Q: The target is a helix-turn-helix type 11 domain-containing protein from candidate division MSBL1.

Target sequence: MKKRQILNALKNADKPLTIKELSEETDISISSLRMDLYRLQEEGEVESREEQGDLRWKIKVSTSIEEKYEKMSKNIHRD

Starting minibinder: QRRRIQRQLDRYYRIFIRLVRRLRREGLDEVAEQAEQAILQAGDEVEQALEQGQDATELLDRFRDVLMSYLRAYA

All structures and binding changes here are computed predictions, not observations.

What is the binding consequence of E to Q at binder position 47?

A: Reduced binding is predicted. E47, on the binder's second helix, rests against target I30 and S31 and forms a salt bridge with R34. Glutamine still reaches I30 but offers R34 only a hydrogen bond, suggesting that the negative charge matters. The starting design remains the reference, the best so far.

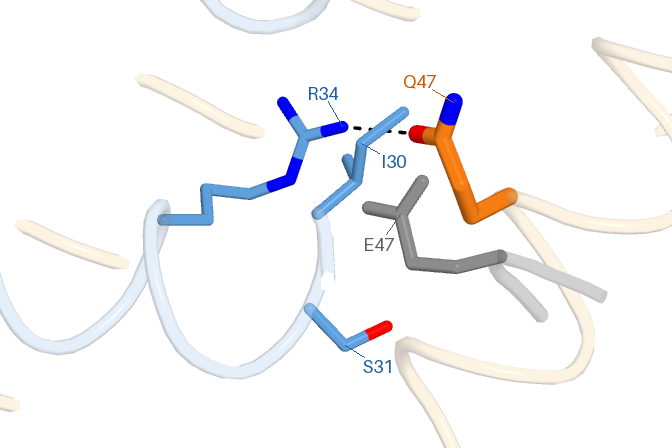
E to Q at position 47, with the old side chain gray, the new one orange, and target I30, S31 and R34 blue. Throughout, dashed lines are the polar contacts of just the one model drawn; the discussion ignores those that don't recur across predictions.

Q: Where does a mutant with R to V at position 21 and E to L at position 47 stand?

A: Behind the reference in predicted binding. Neither hydrophobic replacement can keep the original salt bridges, from binder R21 to target E42 and binder E47 to target R34. The mutant has no reliable docking arrangement, and either mutation could be responsible.

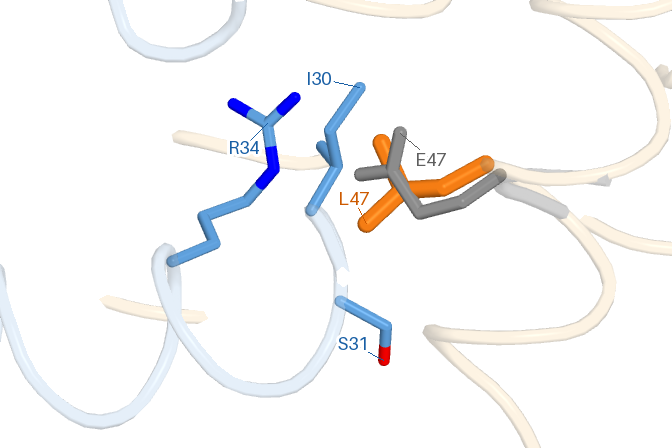
E to L at position 47, overlaid on the reference pose beside target I30, S31 and R34.

Q: Does R to L at position 3, with E to P at position 36, improve affinity?

A: No, predicted affinity drops. Binder R3, in a loop, only grazes target G53, while E36 lies against target M35 and pairs with R39. Proline removes that charge and may distort the second helix, though the new contacts are uncertain.

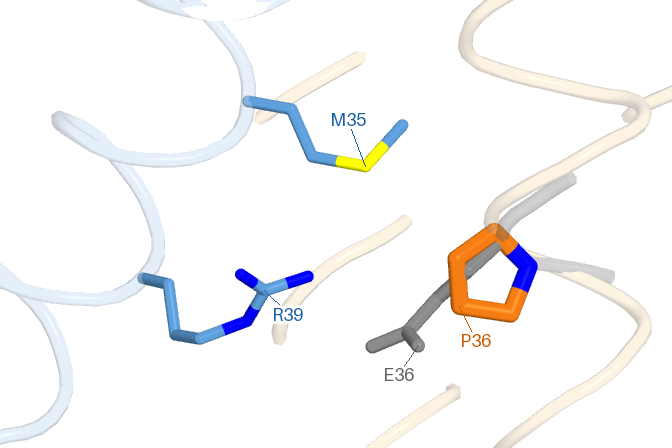
E to P at position 36, overlaid on the reference pose beside target M35 and R39.

Q: What do L to I at position 9 and G to D at position 43 do to affinity?

A: They raise predicted affinity greatly, and both carry forward into a new reference. Binder I9 settles against target R34, which leucine hardly reaches. Where glycine merely brushes target S31, D43 contacts S31 and forms a salt bridge with R34. Binder L40 loses touch with target S32. Another carboxylate beside the arginine plausibly helps, but the mutations' contributions are not separated.

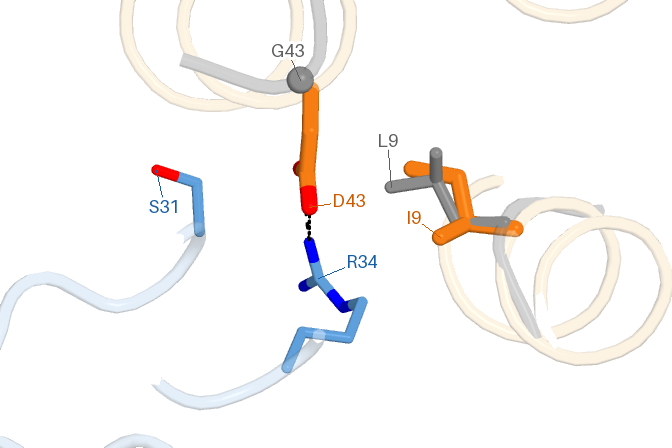
G to D at position 43 and L to I at position 9, with target S31 and R34.

Q: Summarise the effect of R to Y at position 14 with D to P at position 43.

A: Greatly reduced binding is predicted, with no dependable placement. In the reference, binder R14 leans on target Y38 and binder D43 pairs with target R34. Proline forfeits that pairing and may bend the helix; the tyrosine's share is unknown.

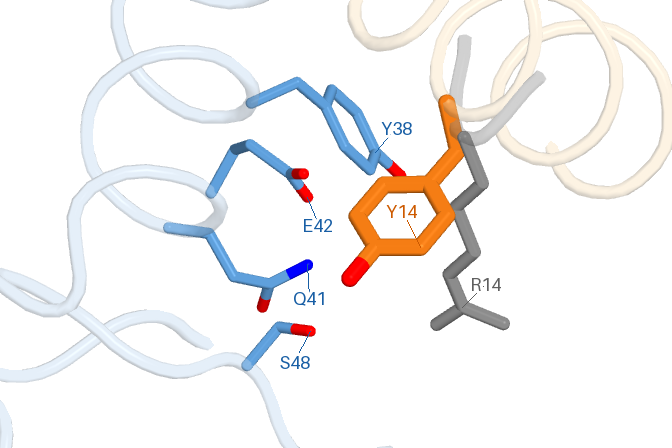
R to Y at position 14, overlaid on the reference pose beside target Y38, Q41, E42 and S48.

Q: Where does Y to R at position 13 leave the binder?

A: Far behind the reference in modelled binding. Y13, on the binder's first helix, nestles against target R34, M35 and Y38. The mutant's pose is unresolved, but losing the aromatic ring and bringing positive charge near R34 could both hurt.

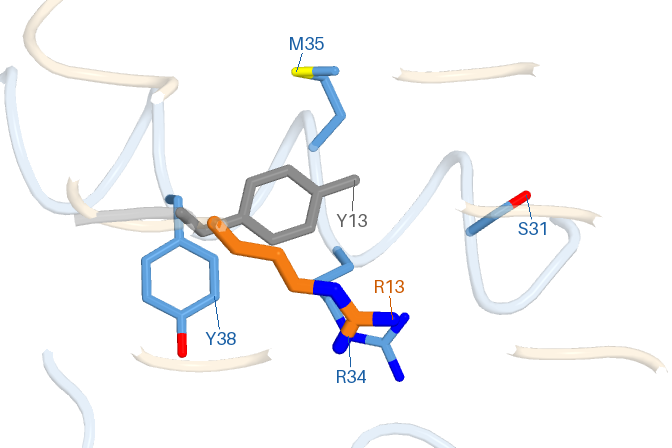
Y to R at position 13, overlaid on the reference pose beside target S31, R34, M35 and Y38.

Q: Does affinity improve with F to V at position 16 and E to F at position 36?

A: No, computed affinity drops sharply. Binder F16 touches target M35, whereas the smaller valine makes no lasting contact. Binder F36 lies against target M35 and R39 but cannot form glutamate's salt bridge. The first helix also loses some packing on target Y38 and R39. New salt bridges, from binder D10 to target R34 and binder E33 to target R39, apparently fail to compensate.

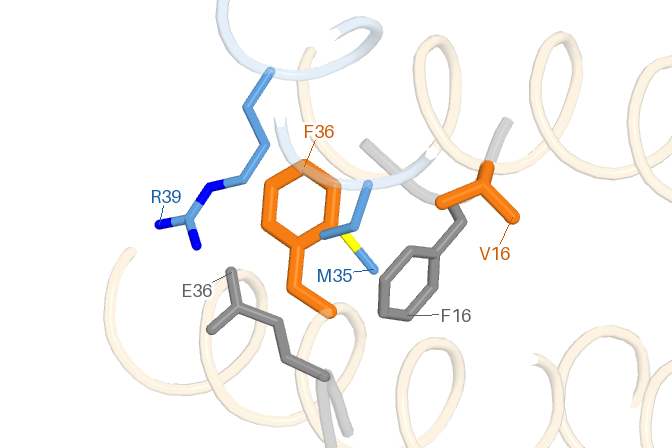
E to F at position 36 and F to V at position 16, with target M35 and R39.

Q: What do R to Y at position 3 and D to K at position 43 do?

A: They lower predicted affinity greatly and leave the binding geometry uncertain. In this reference, binder R3 hydrogen-bonds to the backbone of target G53. Tyrosine may lose that bond, while lysine at 43 probably turns attraction to target R34 into repulsion.

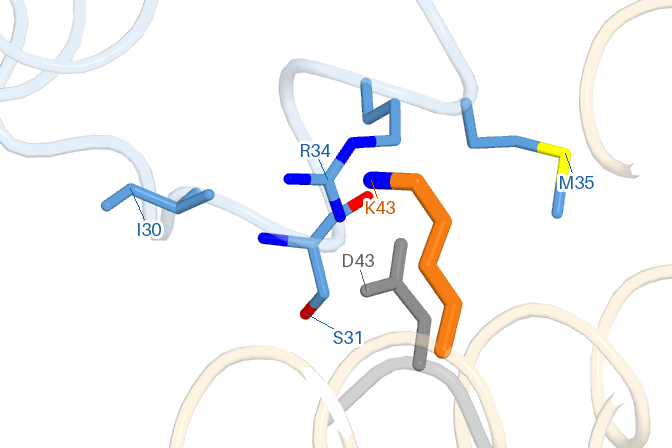
D to K at position 43, overlaid on the reference pose beside target I30, S31, R34 and M35.

Q: What is the consequence of D to L at position 10?

A: Much weaker binding is predicted. Binder D10 both touches and hydrogen-bonds to target Y38. Leucine's side chain cannot make that bond, a plausible cause, although no trustworthy pose emerges.

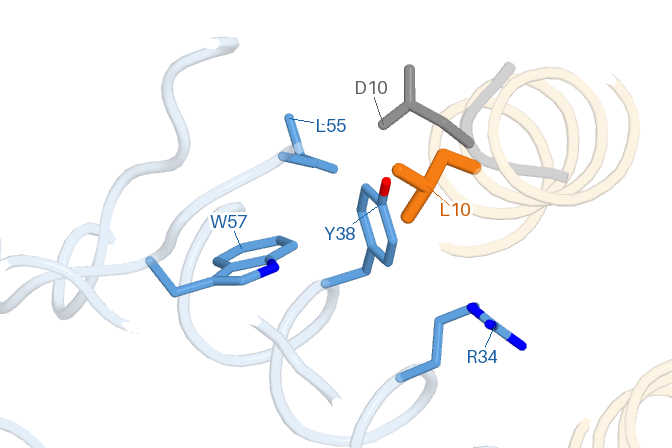
D to L at position 10, overlaid on the reference pose beside target R34, Y38, L55 and W57.

Q: Where does D to V at position 10 stand?

A: Far behind the reference in predicted binding, again without a settled pose. A smaller hydrophobic residue also fails, which points toward the missing polar interaction with target Y38 more than toward leucine's bulk.

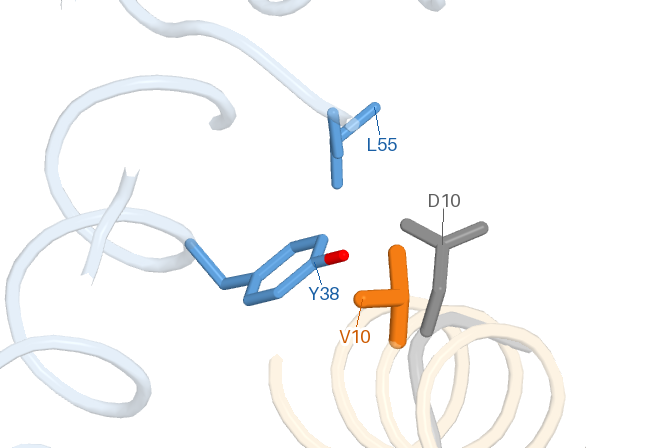
D to V at position 10, overlaid on the reference pose beside target Y38 and L55.

Q: Does Y to N at position 13 improve affinity?

A: No, modelled affinity drops, though less than with arginine. Asparagine keeps contact with target R34 and Y38 but misses M35. Binder D10 and R18 gain salt bridges to target R34 and E42 respectively, and binder L40 regains target S32. The loss despite these additions suggests that tyrosine's broad ring is valuable.

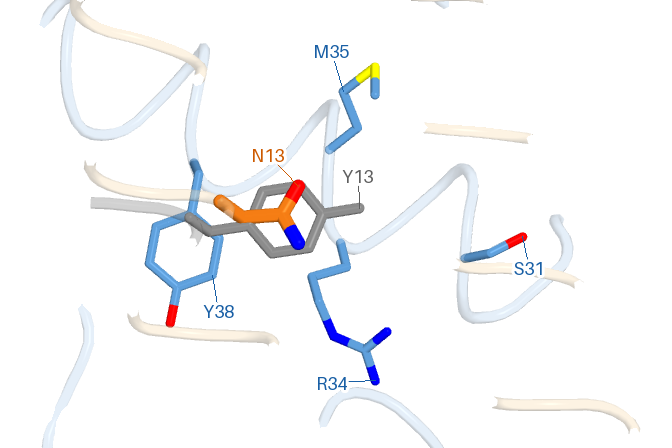
Y to N at position 13, with target S31, R34, M35 and Y38.

Q: What do R to S at position 21 and R to Y at position 24 do to affinity?

A: Nothing meaningful; predicted affinity holds steady, and neither is kept. Serine trades the salt bridge with target E42 for a hydrogen bond. Tyrosine removes a positive charge near target R39 without making a stable contact, and binder D10 gains a salt bridge to target R34. The effects may be small or may cancel.

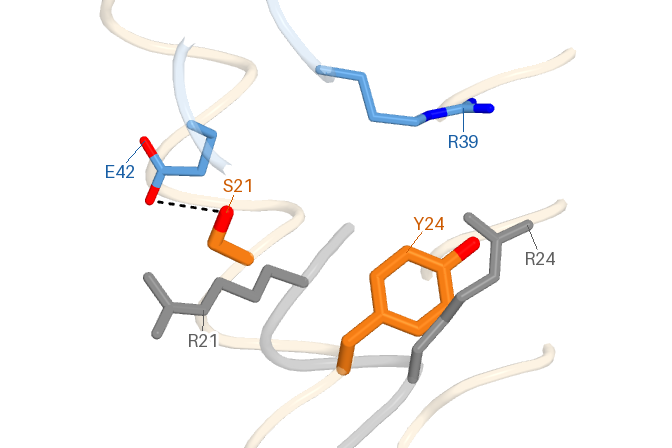
R to S at position 21 and R to Y at position 24, with target R39 and E42.

Q: Summarise the effect of E to K at position 36.

A: Reduced binding is expected. Lysine preserves the contact with target M35 but loses the salt bridge to R39. With no accompanying mutation, this supports a preference for negative charge here.

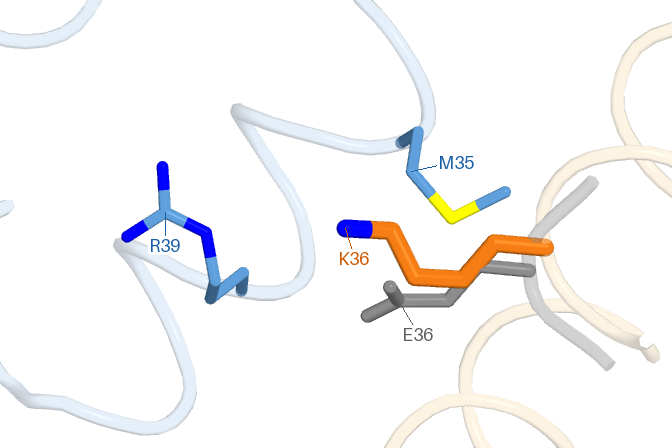
E to K at position 36, with target M35 and R39.

Q: Where does a mutant with R to A at position 3 and R to M at position 7 stand?

A: Level with the reference in predicted binding, so the reference stays. Alanine gives up the backbone hydrogen bond to target G53, and methionine touches target E50 without arginine's salt bridge. These polar links appear dispensable, at least in this combination.

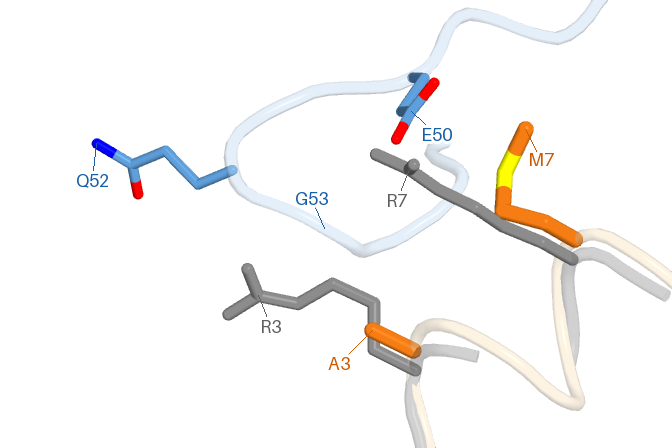
R to A at position 3 and R to M at position 7, with target E50, Q52 and G53.

Q: Do F to Y at position 16 and E to D at position 47 improve affinity?

A: No, predicted affinity falls. Binder Y16 still meets target M35, and D47 retains both the contact with target I30 and the salt bridge to R34, so the local contacts do not explain it. Elsewhere, binder R14 and I17 lose packing on target Y38 and R39 respectively, perhaps reflecting a shifted fit.

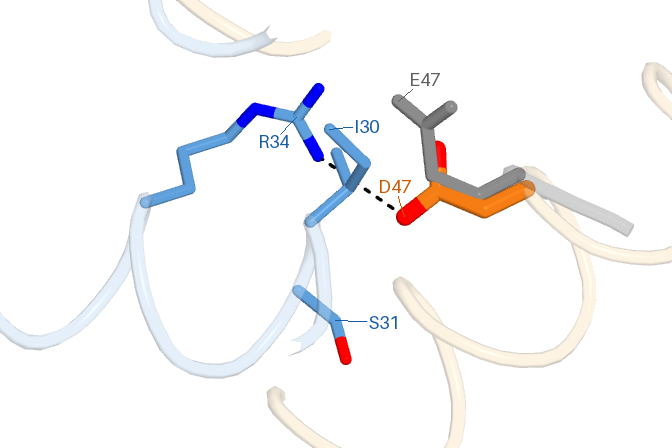
E to D at position 47, with target I30, S31 and R34.

Q: What does I to D at position 9 do to affinity?

A: It raises predicted affinity, and this mutant becomes the reference. Isoleucine rests on target R34, yet aspartate has no persistent target contact. Binder R14 gains a hydrogen bond to target Q41, and binder R18 now touches target E42. Meanwhile, binder F16 leaves target M35, binder R21 loses its salt bridge to target E42, and binder R3 approaches the like-charged target R34. Longer-range attraction between aspartate and R34 might help, but the contacts offer no clear explanation.

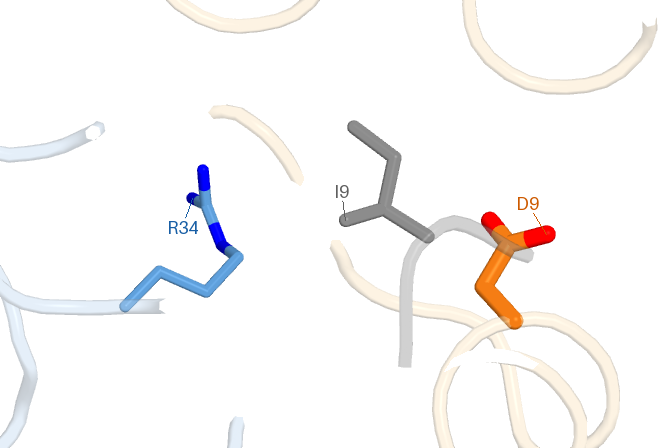
I to D at position 9, with target R34.

Q: What is the binding consequence of D to I at position 10?

A: Reduced binding is predicted. Isoleucine keeps aspartate's packing against target Y38 and L55 but loses the hydrogen bond to Y38, again suggesting that packing alone is insufficient. Binder R14 also loses its bond to target S48, and binder I17 its contact with target E42.

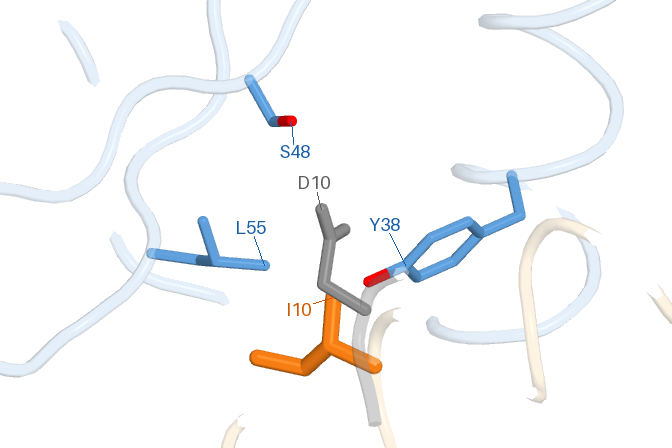
D to I at position 10, with target Y38, S48 and L55.

Q: Where do R to H at position 7 and D to Y at position 43 leave the binder?

A: Far behind the reference in computed binding, with no reliable pose. Binder R7 pairs with target E50, and binder D43 with target R34. Since an earlier mutant tolerates losing R7, exchanging the small acid for bulky tyrosine is the likelier cause, though histidine may contribute.

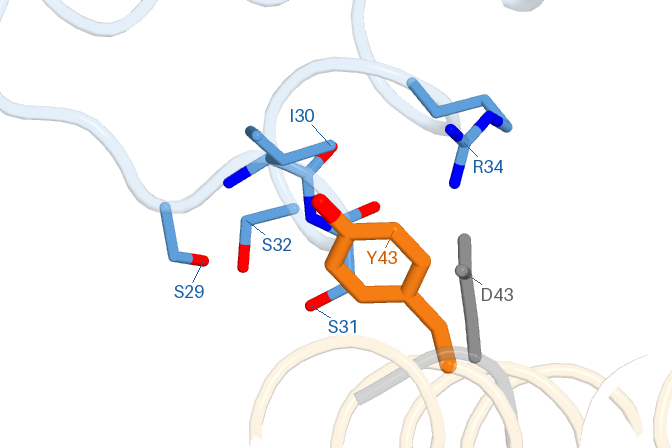
D to Y at position 43, overlaid on the reference pose beside target S29, I30, S31, S32 and R34.

Q: Does L to V at position 40 improve affinity?

A: No, predicted affinity drops. Valine keeps leucine's contact with target M35 and adds S31. Binder F16 regains target M35 and binder R21 its salt bridge to target E42, while binder D10 loses target L55. These mixed changes leave the result unexplained; valine's weaker preference for helices is one possibility.

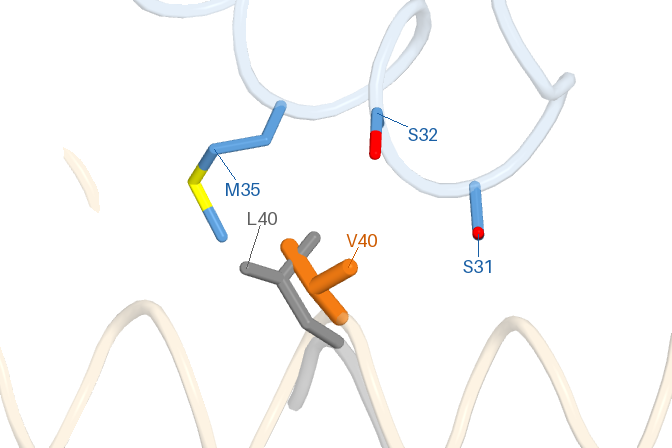
L to V at position 40, with target S31, S32 and M35.

Q: Which design is best overall?

A: The one with L to D at position 9, reached through isoleucine, and G to D at position 43. Its predicted binding is far better than the starting design's, and its interface is modelled with confidence.

Final sequence: QRRRIQRQDDRYYRIFIRLVRRLRREGLDEVAEQAEQAILQADDEVEQALEQGQDATELLDRFRDVLMSYLRAYA

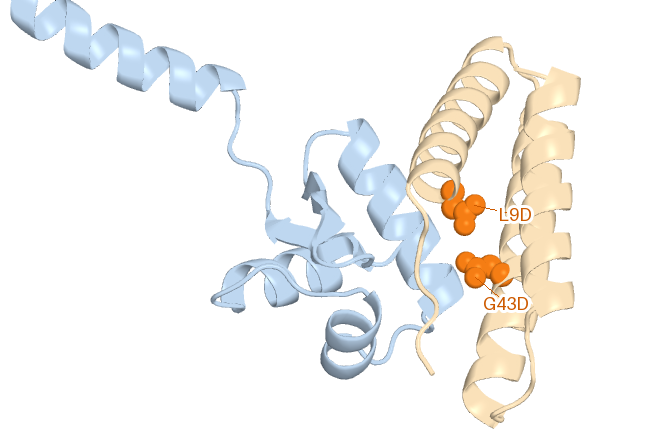
The final complex, with the target pale blue, the binder pale orange, and side chains that differ from the start as orange spheres.

Q: What does this target want from a binder?

A: The predictions favor acidic side chains facing its arginines: binder D43 and E47 for target R34, and binder E36 for target R39. Aspartate also beats isoleucine at binder position 9, despite lacking a steady contact.

Around target M35 and Y38, they favor hydrogen-bonding aspartate at binder position 10, aromatic tyrosine at 13, and leucine over valine at 40. Binder R14, I17 and I39 add packing there, and binder D44 hydrogen-bonds to target S31, although none is tested alone.

Binder positions 3, 7, 21 and 24 appear more tolerant, judging from paired mutations. The predictions disfavor hydrophobic residues at 10, losing the ring at 13, neutralising or reversing the acids that face the arginines, and probably proline within the second helix.